The nanobody covers a patch of β-strands on the UPF0248 protein GACE_0115 from Geoglobus acetivorans. An exposed leucine and valine give this surface a hydrophobic centre, with polar and charged side chains around them and a helix and loops at the margins.

The target sequence is: MKKSEIKVILDKFRWHPEYDLRNVLIKYIDRPKGYSVISGEQIREIGHAFIYTESSTIPHHRVIEISYCGKTVWKKLINSGELADRDDGEKQA

The starting nanobody is: QVQLQESGGGLVQPGGSLRLSCAASGSISSDNVRGWYRQAPGKQREPVAISYSNGNITYAEPVKGRFTISRDNAQNKVYLQMNSLKPEDTAVYYCWLLDIRTWEWSWGQGTQVTVSS

Numbering is sequential along each chain and follows no antibody scheme. Nothing here is measured: structures and binding effects alike come from a predictive model.

At the start, CDR3 lays W96, W103 and W105 around target L25, while the backbone at I100 and R101 hydrogen bonds to target K27. Binder V33, Y52, I100 and W103 gather on target V37, and Y52, in CDR2, also hydrogen bonds to target S39 and Q42. The framework adds a salt bridge from E46 to target R22. Each mutant is built on, and compared with, the best nanobody so far, which I call the parent sequence.

Should Y52F+W103F be adopted, the target is predicted to be held about equally tightly. Without the hydroxyl, F52 loses the hydrogen bonds to target S39 and Q42 but still rests on V37 and I38. F103 keeps target K27, E65 and S67 and lets go of L25 and V37. Plain aromatic rings seem adequate here, though they bring no gain, and the parent sequence stays.

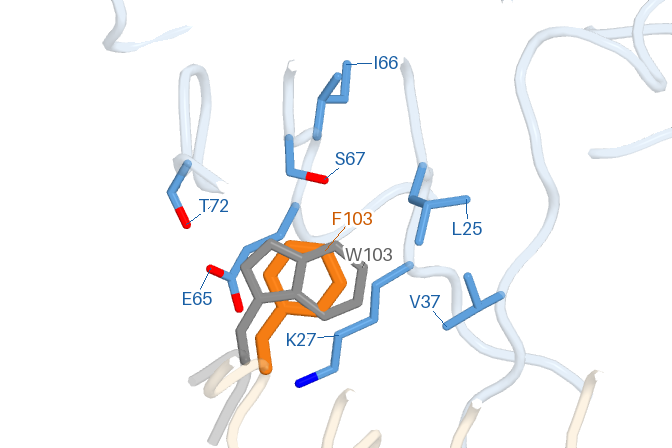
W103F beside target L25, K27, V37, E65 and S67, with the old side chain gray, the new one orange and target residues blue. These views use one predicted model apiece and draw its polar contacts as dashes; a bond that most other predictions lack is treated as absent in the text.

The I50Y+Y52I+W103N mutant is expected to bind far worse. The model cannot place it reliably, so there are no new contacts to read. Losing the rings at 52 and 103, both of which lie against target V37, is a plausible cause, although tyrosine might also crowd the spot where I50 only grazes target L25 and S39.

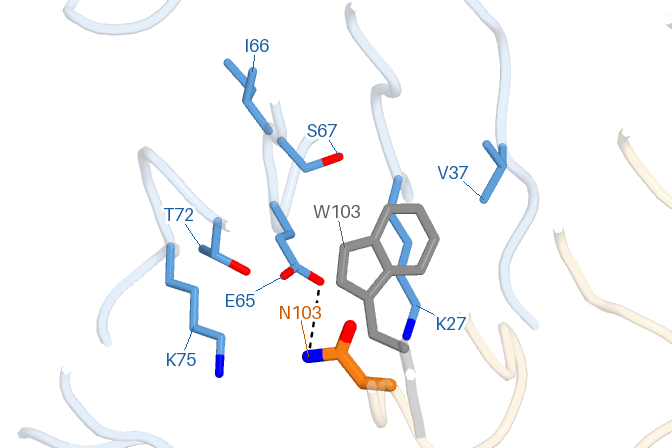
W103N, with target K27, V37, E65 and S67.

Per the model, binding after Y52L+L98M+I100H falls far below that of the parent sequence, again with no dependable binding mode. Leucine lacks the ring and hydroxyl that Y52 presents to the target, and histidine puts a polar ring where I100 meets target V37. L98 only brushes target L25, but its share cannot be separated out.

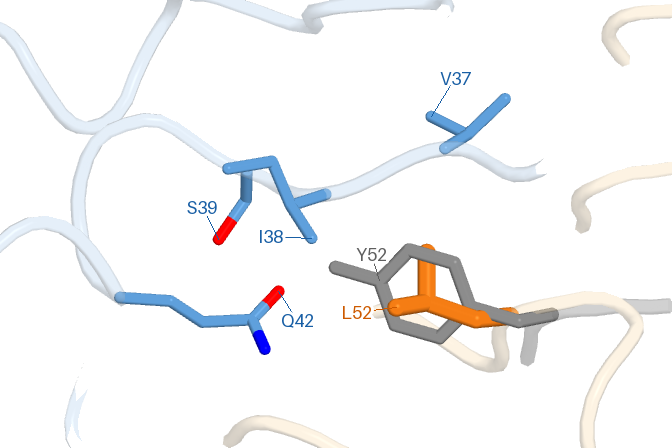
Y52L, with target V37, I38, S39 and Q42.

With I100V+R101P+W103F, the predicted grip on the target is about the same. V100 still touches target V37, and the backbone hydrogen bonds to target K27 survive at both 100 and 101. Proline has no amide hydrogen, but its carbonyl can still accept a bond. F103 again gives up target L25 and V37, while framework W107 picks up target C69. The parent sequence is retained.

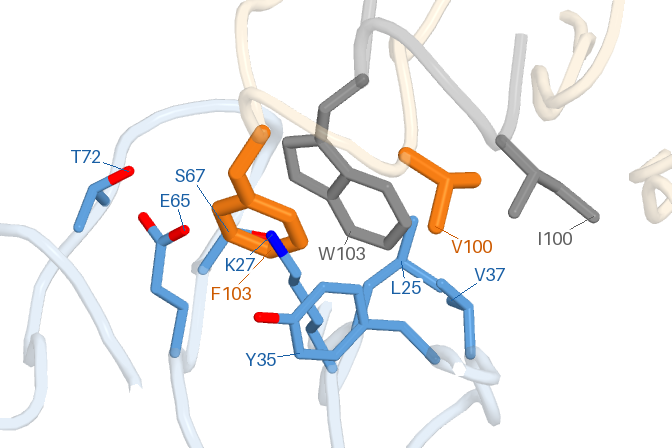
W103F and I100V, with target L25, K27, Y35, V37 and S67.

The V33D+Y59F+W105D mutant binds far worse in the prediction and has no well-defined position on the target. In the parent sequence, V33 sits on target V37 and W105 covers target L25, S67 and G70. Burying carboxylates in such places would cost them their hydration, a likelier explanation than the change at Y59, which hardly reaches target E41.

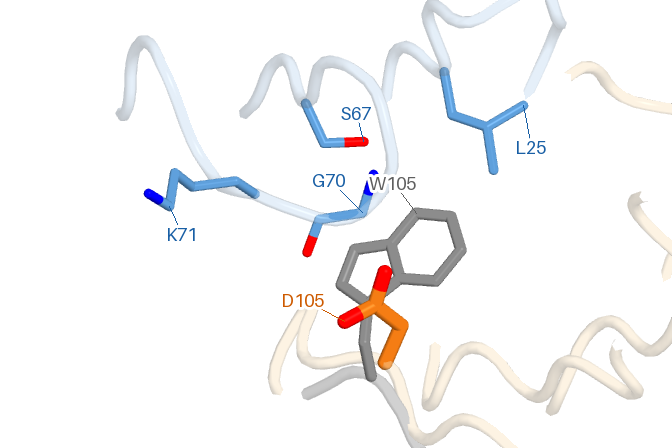
W105D, with the mutant laid onto the earlier design's pose, near target L25, S67 and G70.

Computed binding after I100W+W103T+W105S drops steeply, and no trustworthy complex emerges. Threonine and serine are much too small to replace the tryptophan surfaces over target L25 and S67. The new tryptophan at 100 evidently does not compensate, and may itself be too large beside target V37.

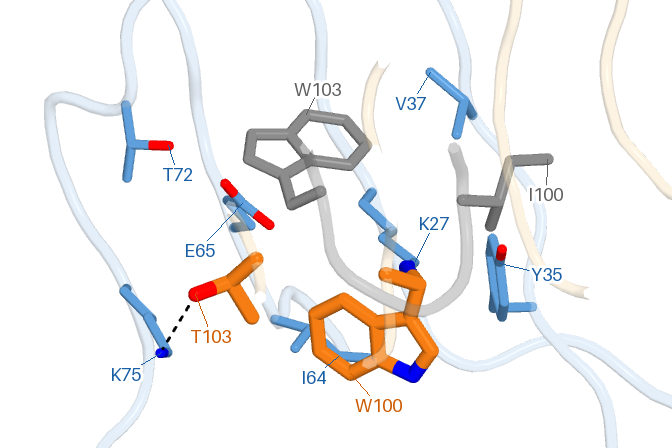
W103T and I100W, with target K27, Y35, V37 and E65.

Should I100V be made alone, the target is predicted to be held more tightly. Valine is one carbon smaller but still β-branched, and keeps both the contact with target V37 and the backbone bond to K27. Nearby, W103 gains a hydrogen bond to target S67, perhaps because the loop settles differently. Phenylalanine has no ring NH to make such a bond, which might be why I100V showed no benefit alongside R101P+W103F. This mutant becomes the parent sequence.

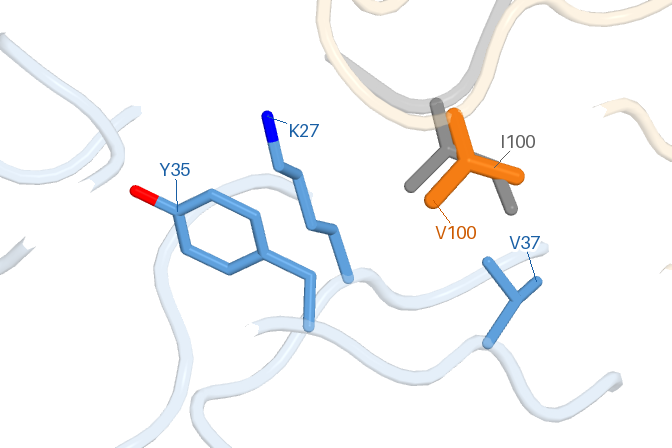
I100V, with target K27, Y35 and V37.

The Y52W+L98Y+W103L mutant is predicted to bind much worse, with its placement unresolved. W103 now spans target L25, I26, K27, V37, E65 and S67, and leucine can match neither that reach nor the hydrogen bond. The other changes add bulk and remove the hydroxyl at 52, so several things may contribute.

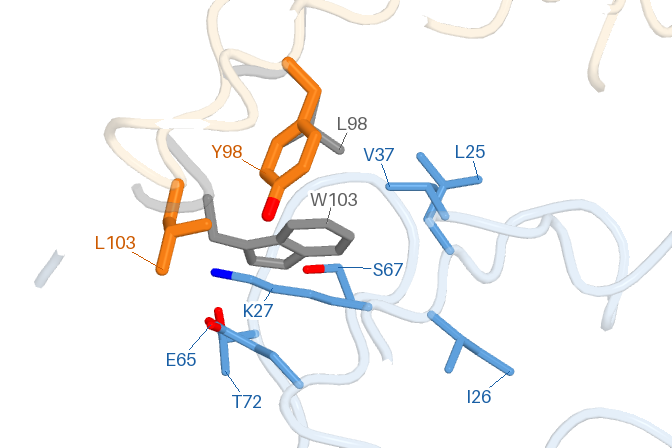
W103L and L98Y, with the mutant superposed on the earlier design's pose, among target L25, I26, K27, V37 and S67.

Per the model, V100Y+W103Y sends binding sharply downward and leaves the docking uncertain. Since a smaller ring at 103 was tolerated as phenylalanine, I suspect the tyrosine at 100, which replaces a compact side chain against target V37. This pair alone cannot establish that.

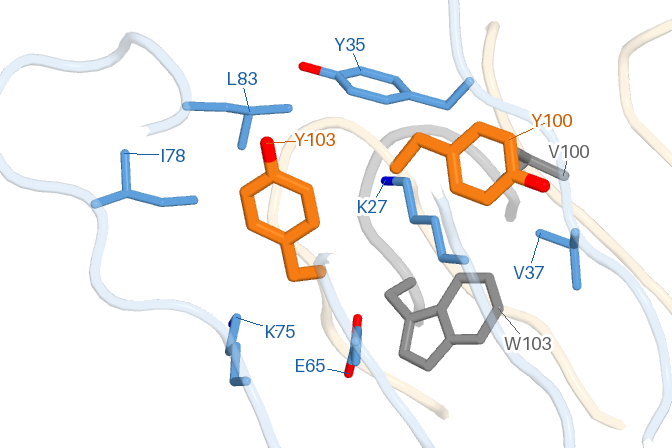
W103Y and V100Y, with target K27, Y35, V37 and E65.

With T58V+Y59L, the modelled hold on the target tightens. V58 touches target Q42 as threonine did, with a methyl in place of the hydroxyl, and L59 stays at the fringe of target E41. Around them, the hydrogen bond from Y52 to target S39 shifts to that residue's backbone, and the backbone of binder E61 gains a bond to target E41. This edge may sit better against the helix, though neither change can be credited alone. Both enter the parent sequence.

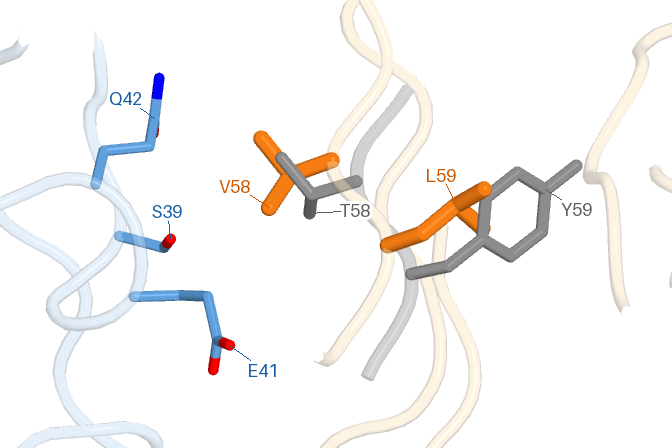
T58V and Y59L, with target S39, E41 and Q42.

The N54R+L98M mutant is expected to bind far worse, and the model finds no convincing arrangement for it. N54 has no lasting contact with the target and L98 only skims target L25, so the contacts do not explain the loss. L98M also appeared in an earlier large drop, but again in company.

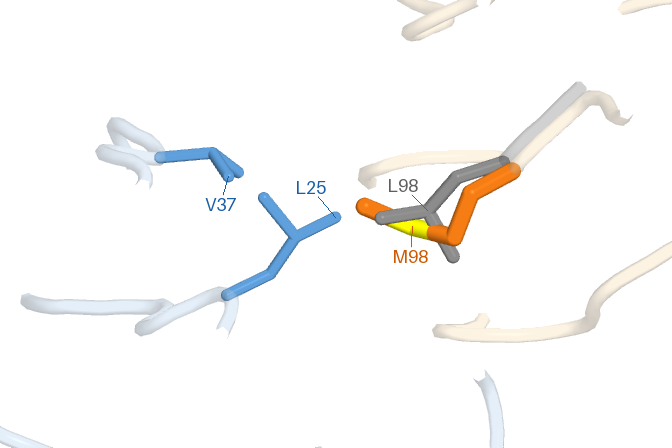
L98M, with target L25 and V37.

Predicted binding after S29F+Y52I+T102D moves downward. Positions 29 and 102 have no stable hold on the target before or after. Y52, however, lies on target V37 and Q42 and hydrogen bonds to Q42 and the S39 backbone, whereas I52 merely brushes V37. That loss is the likeliest cause, and binder E61 also ends up close to the like charge of target E41.

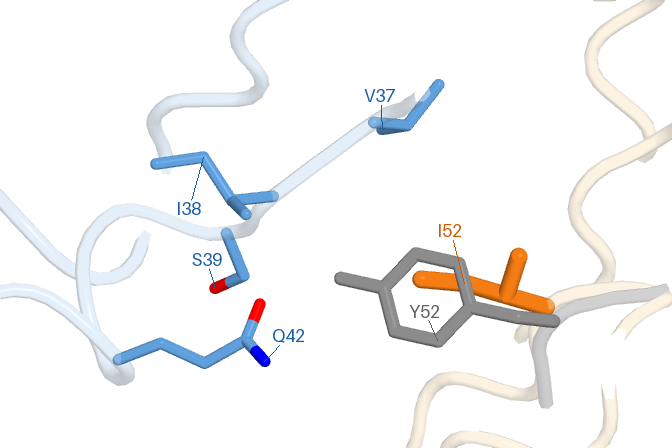
Y52I, with target V37, I38, S39 and Q42.

Should S29F+D31N+R101P be adopted, the model expects the target to be held more tightly. N31 hydrogen bonds to the backbone of target Y35, where aspartate had no steady partner. P101 keeps the backbone bond to target K27 and may stiffen CDR3, F29 remains unengaged, and framework R45 loses its bond to target N23. The new CDR1 bond is an attractive explanation, but D31N is not isolated. All three changes join the parent sequence.

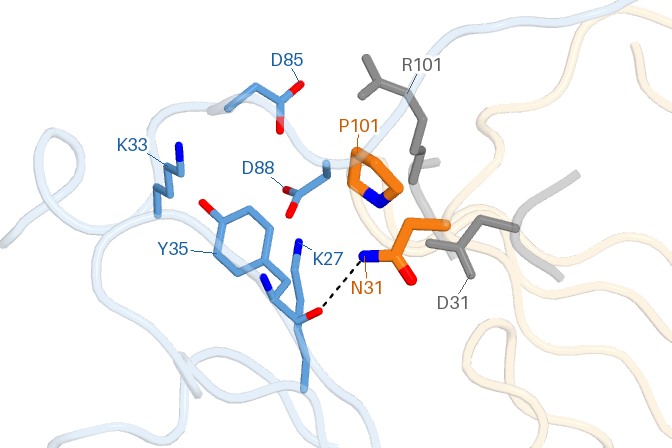
R101P and D31N, with target K27, K33 and Y35.

The F29L+Y52A+V100N mutant is computed to bind far worse and cannot be positioned with any assurance. Alanine strips away the ring and hydroxyl of Y52, and asparagine brings a polar amide to where V100 nestles against target Y35 and V37. Either seems more damaging than the change at 29, which lies outside the interface.

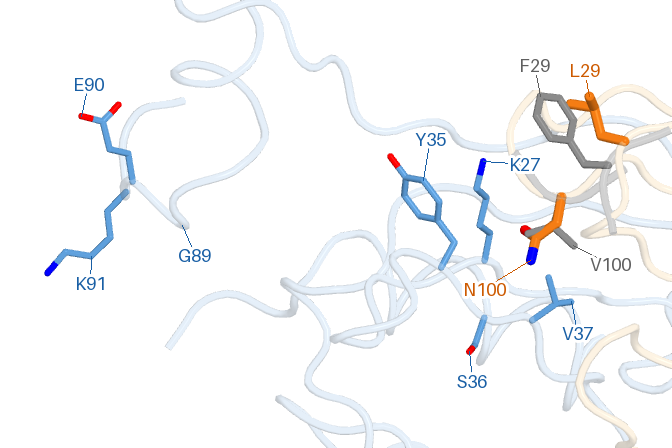
V100N and F29L, with target K27, Y35, S36 and V37.

Per the model, binding falls a long way after S27Y+W103Q, and the complex is poorly defined. Binder S27 makes no regular contact, so suspicion rests on position 103. Glutamine can donate a hydrogen bond, but it lacks the broad, flat face that tryptophan spreads across the target's strands.

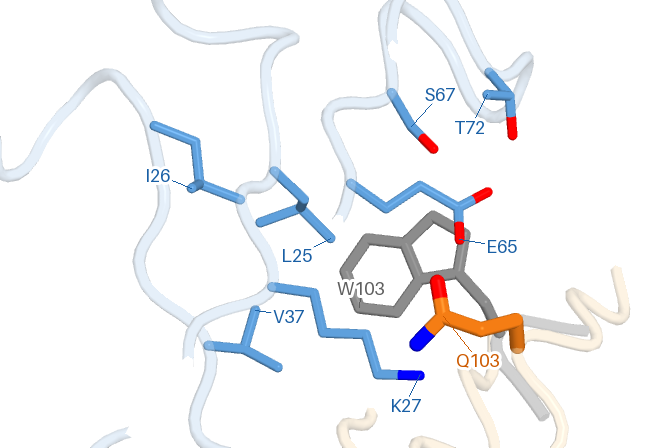
W103Q, with the mutant overlaid on the earlier design's pose, among target L25, K27, V37, E65 and S67.

With V100Y alone, the target is predicted to be held far more weakly. No reliable structure results, but this time the loss belongs to a single change. Valine fits against target Y35 and V37 while its backbone bonds to K27, and a tyrosine ring probably cannot be housed without displacing that backbone. This supports the earlier suspicion about V100Y+W103Y.

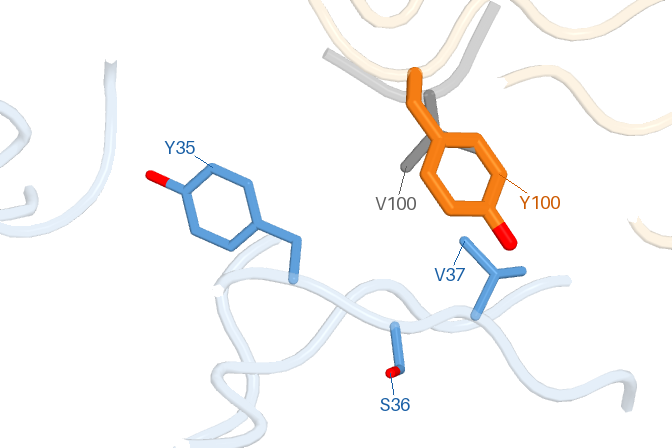
V100Y, with target Y35, S36 and V37.

The V58R mutant is predicted to bind far worse. R58 still touches target Q42 but loses valine's contact with target E41 and forms no salt bridge to it, while Y52 no longer rests against Q42. A long, charged side chain may disturb this corner, though such modest shifts hardly account for the size of the drop. The parent sequence keeps V58.

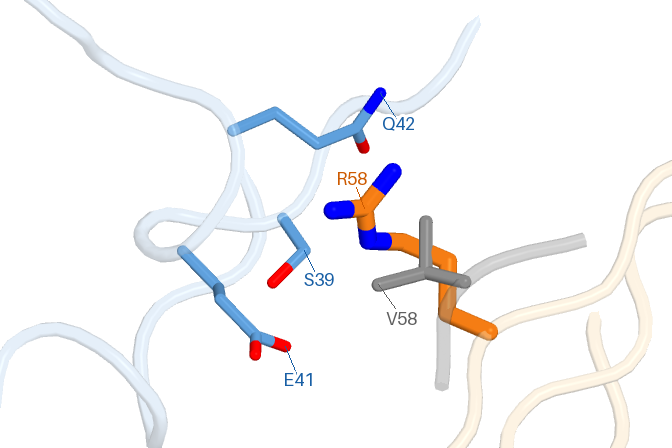
V58R, with target S39, E41 and Q42.

The best design overall carries S29F+D31N+T58V+Y59L+I100V+R101P. It is predicted to bind far better than the starting nanobody, with moderate confidence in the modelled interface.

Its sequence is: QVQLQESGGGLVQPGGSLRLSCAASGSIFSNNVRGWYRQAPGKQREPVAISYSNGNIVLAEPVKGRFTISRDNAQNKVYLQMNSLKPEDTAVYYCWLLDVPTWEWSWGQGTQVTVSS

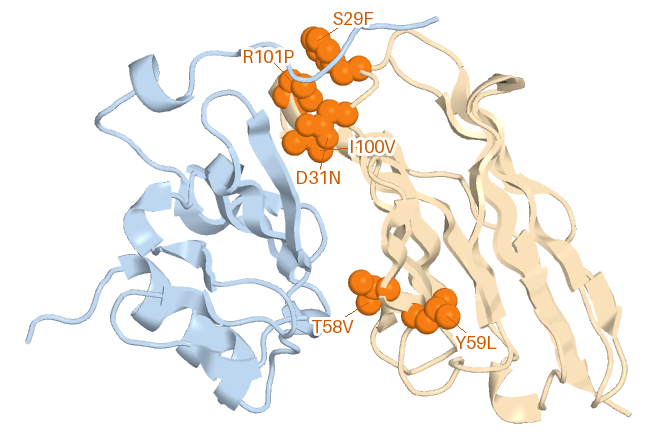
The whole final complex, with the target pale blue, the binder pale orange and the side chains that differ from the start as orange spheres.

The predictions favor a binder that covers target L25 and V37 with aromatic and compact nonpolar side chains, then secures the edges with hydrogen bonds. Binder W103 makes the broadest contact, joined by W96 and W105 over target L25, while Y52 links target V37 to S39 and Q42. Phenylalanine is tolerated at 52 and 103 in the starting background, but every mutant with a non-aromatic residue at either position fares worse, always alongside other changes.

Binder position 100 does best with valine, ahead of isoleucine and far ahead of tyrosine, and the backbone there and at 101 should stay within reach of target K27, which proline at 101 allows. Valine at 58 and asparagine at 31 belong to favored combinations. The clearest things to avoid are tyrosine at 100 and arginine at 58. With less certainty, the predictions also argue against shrinking W105, replacing L98, or bringing polar and acidic side chains onto the target's hydrophobic centre.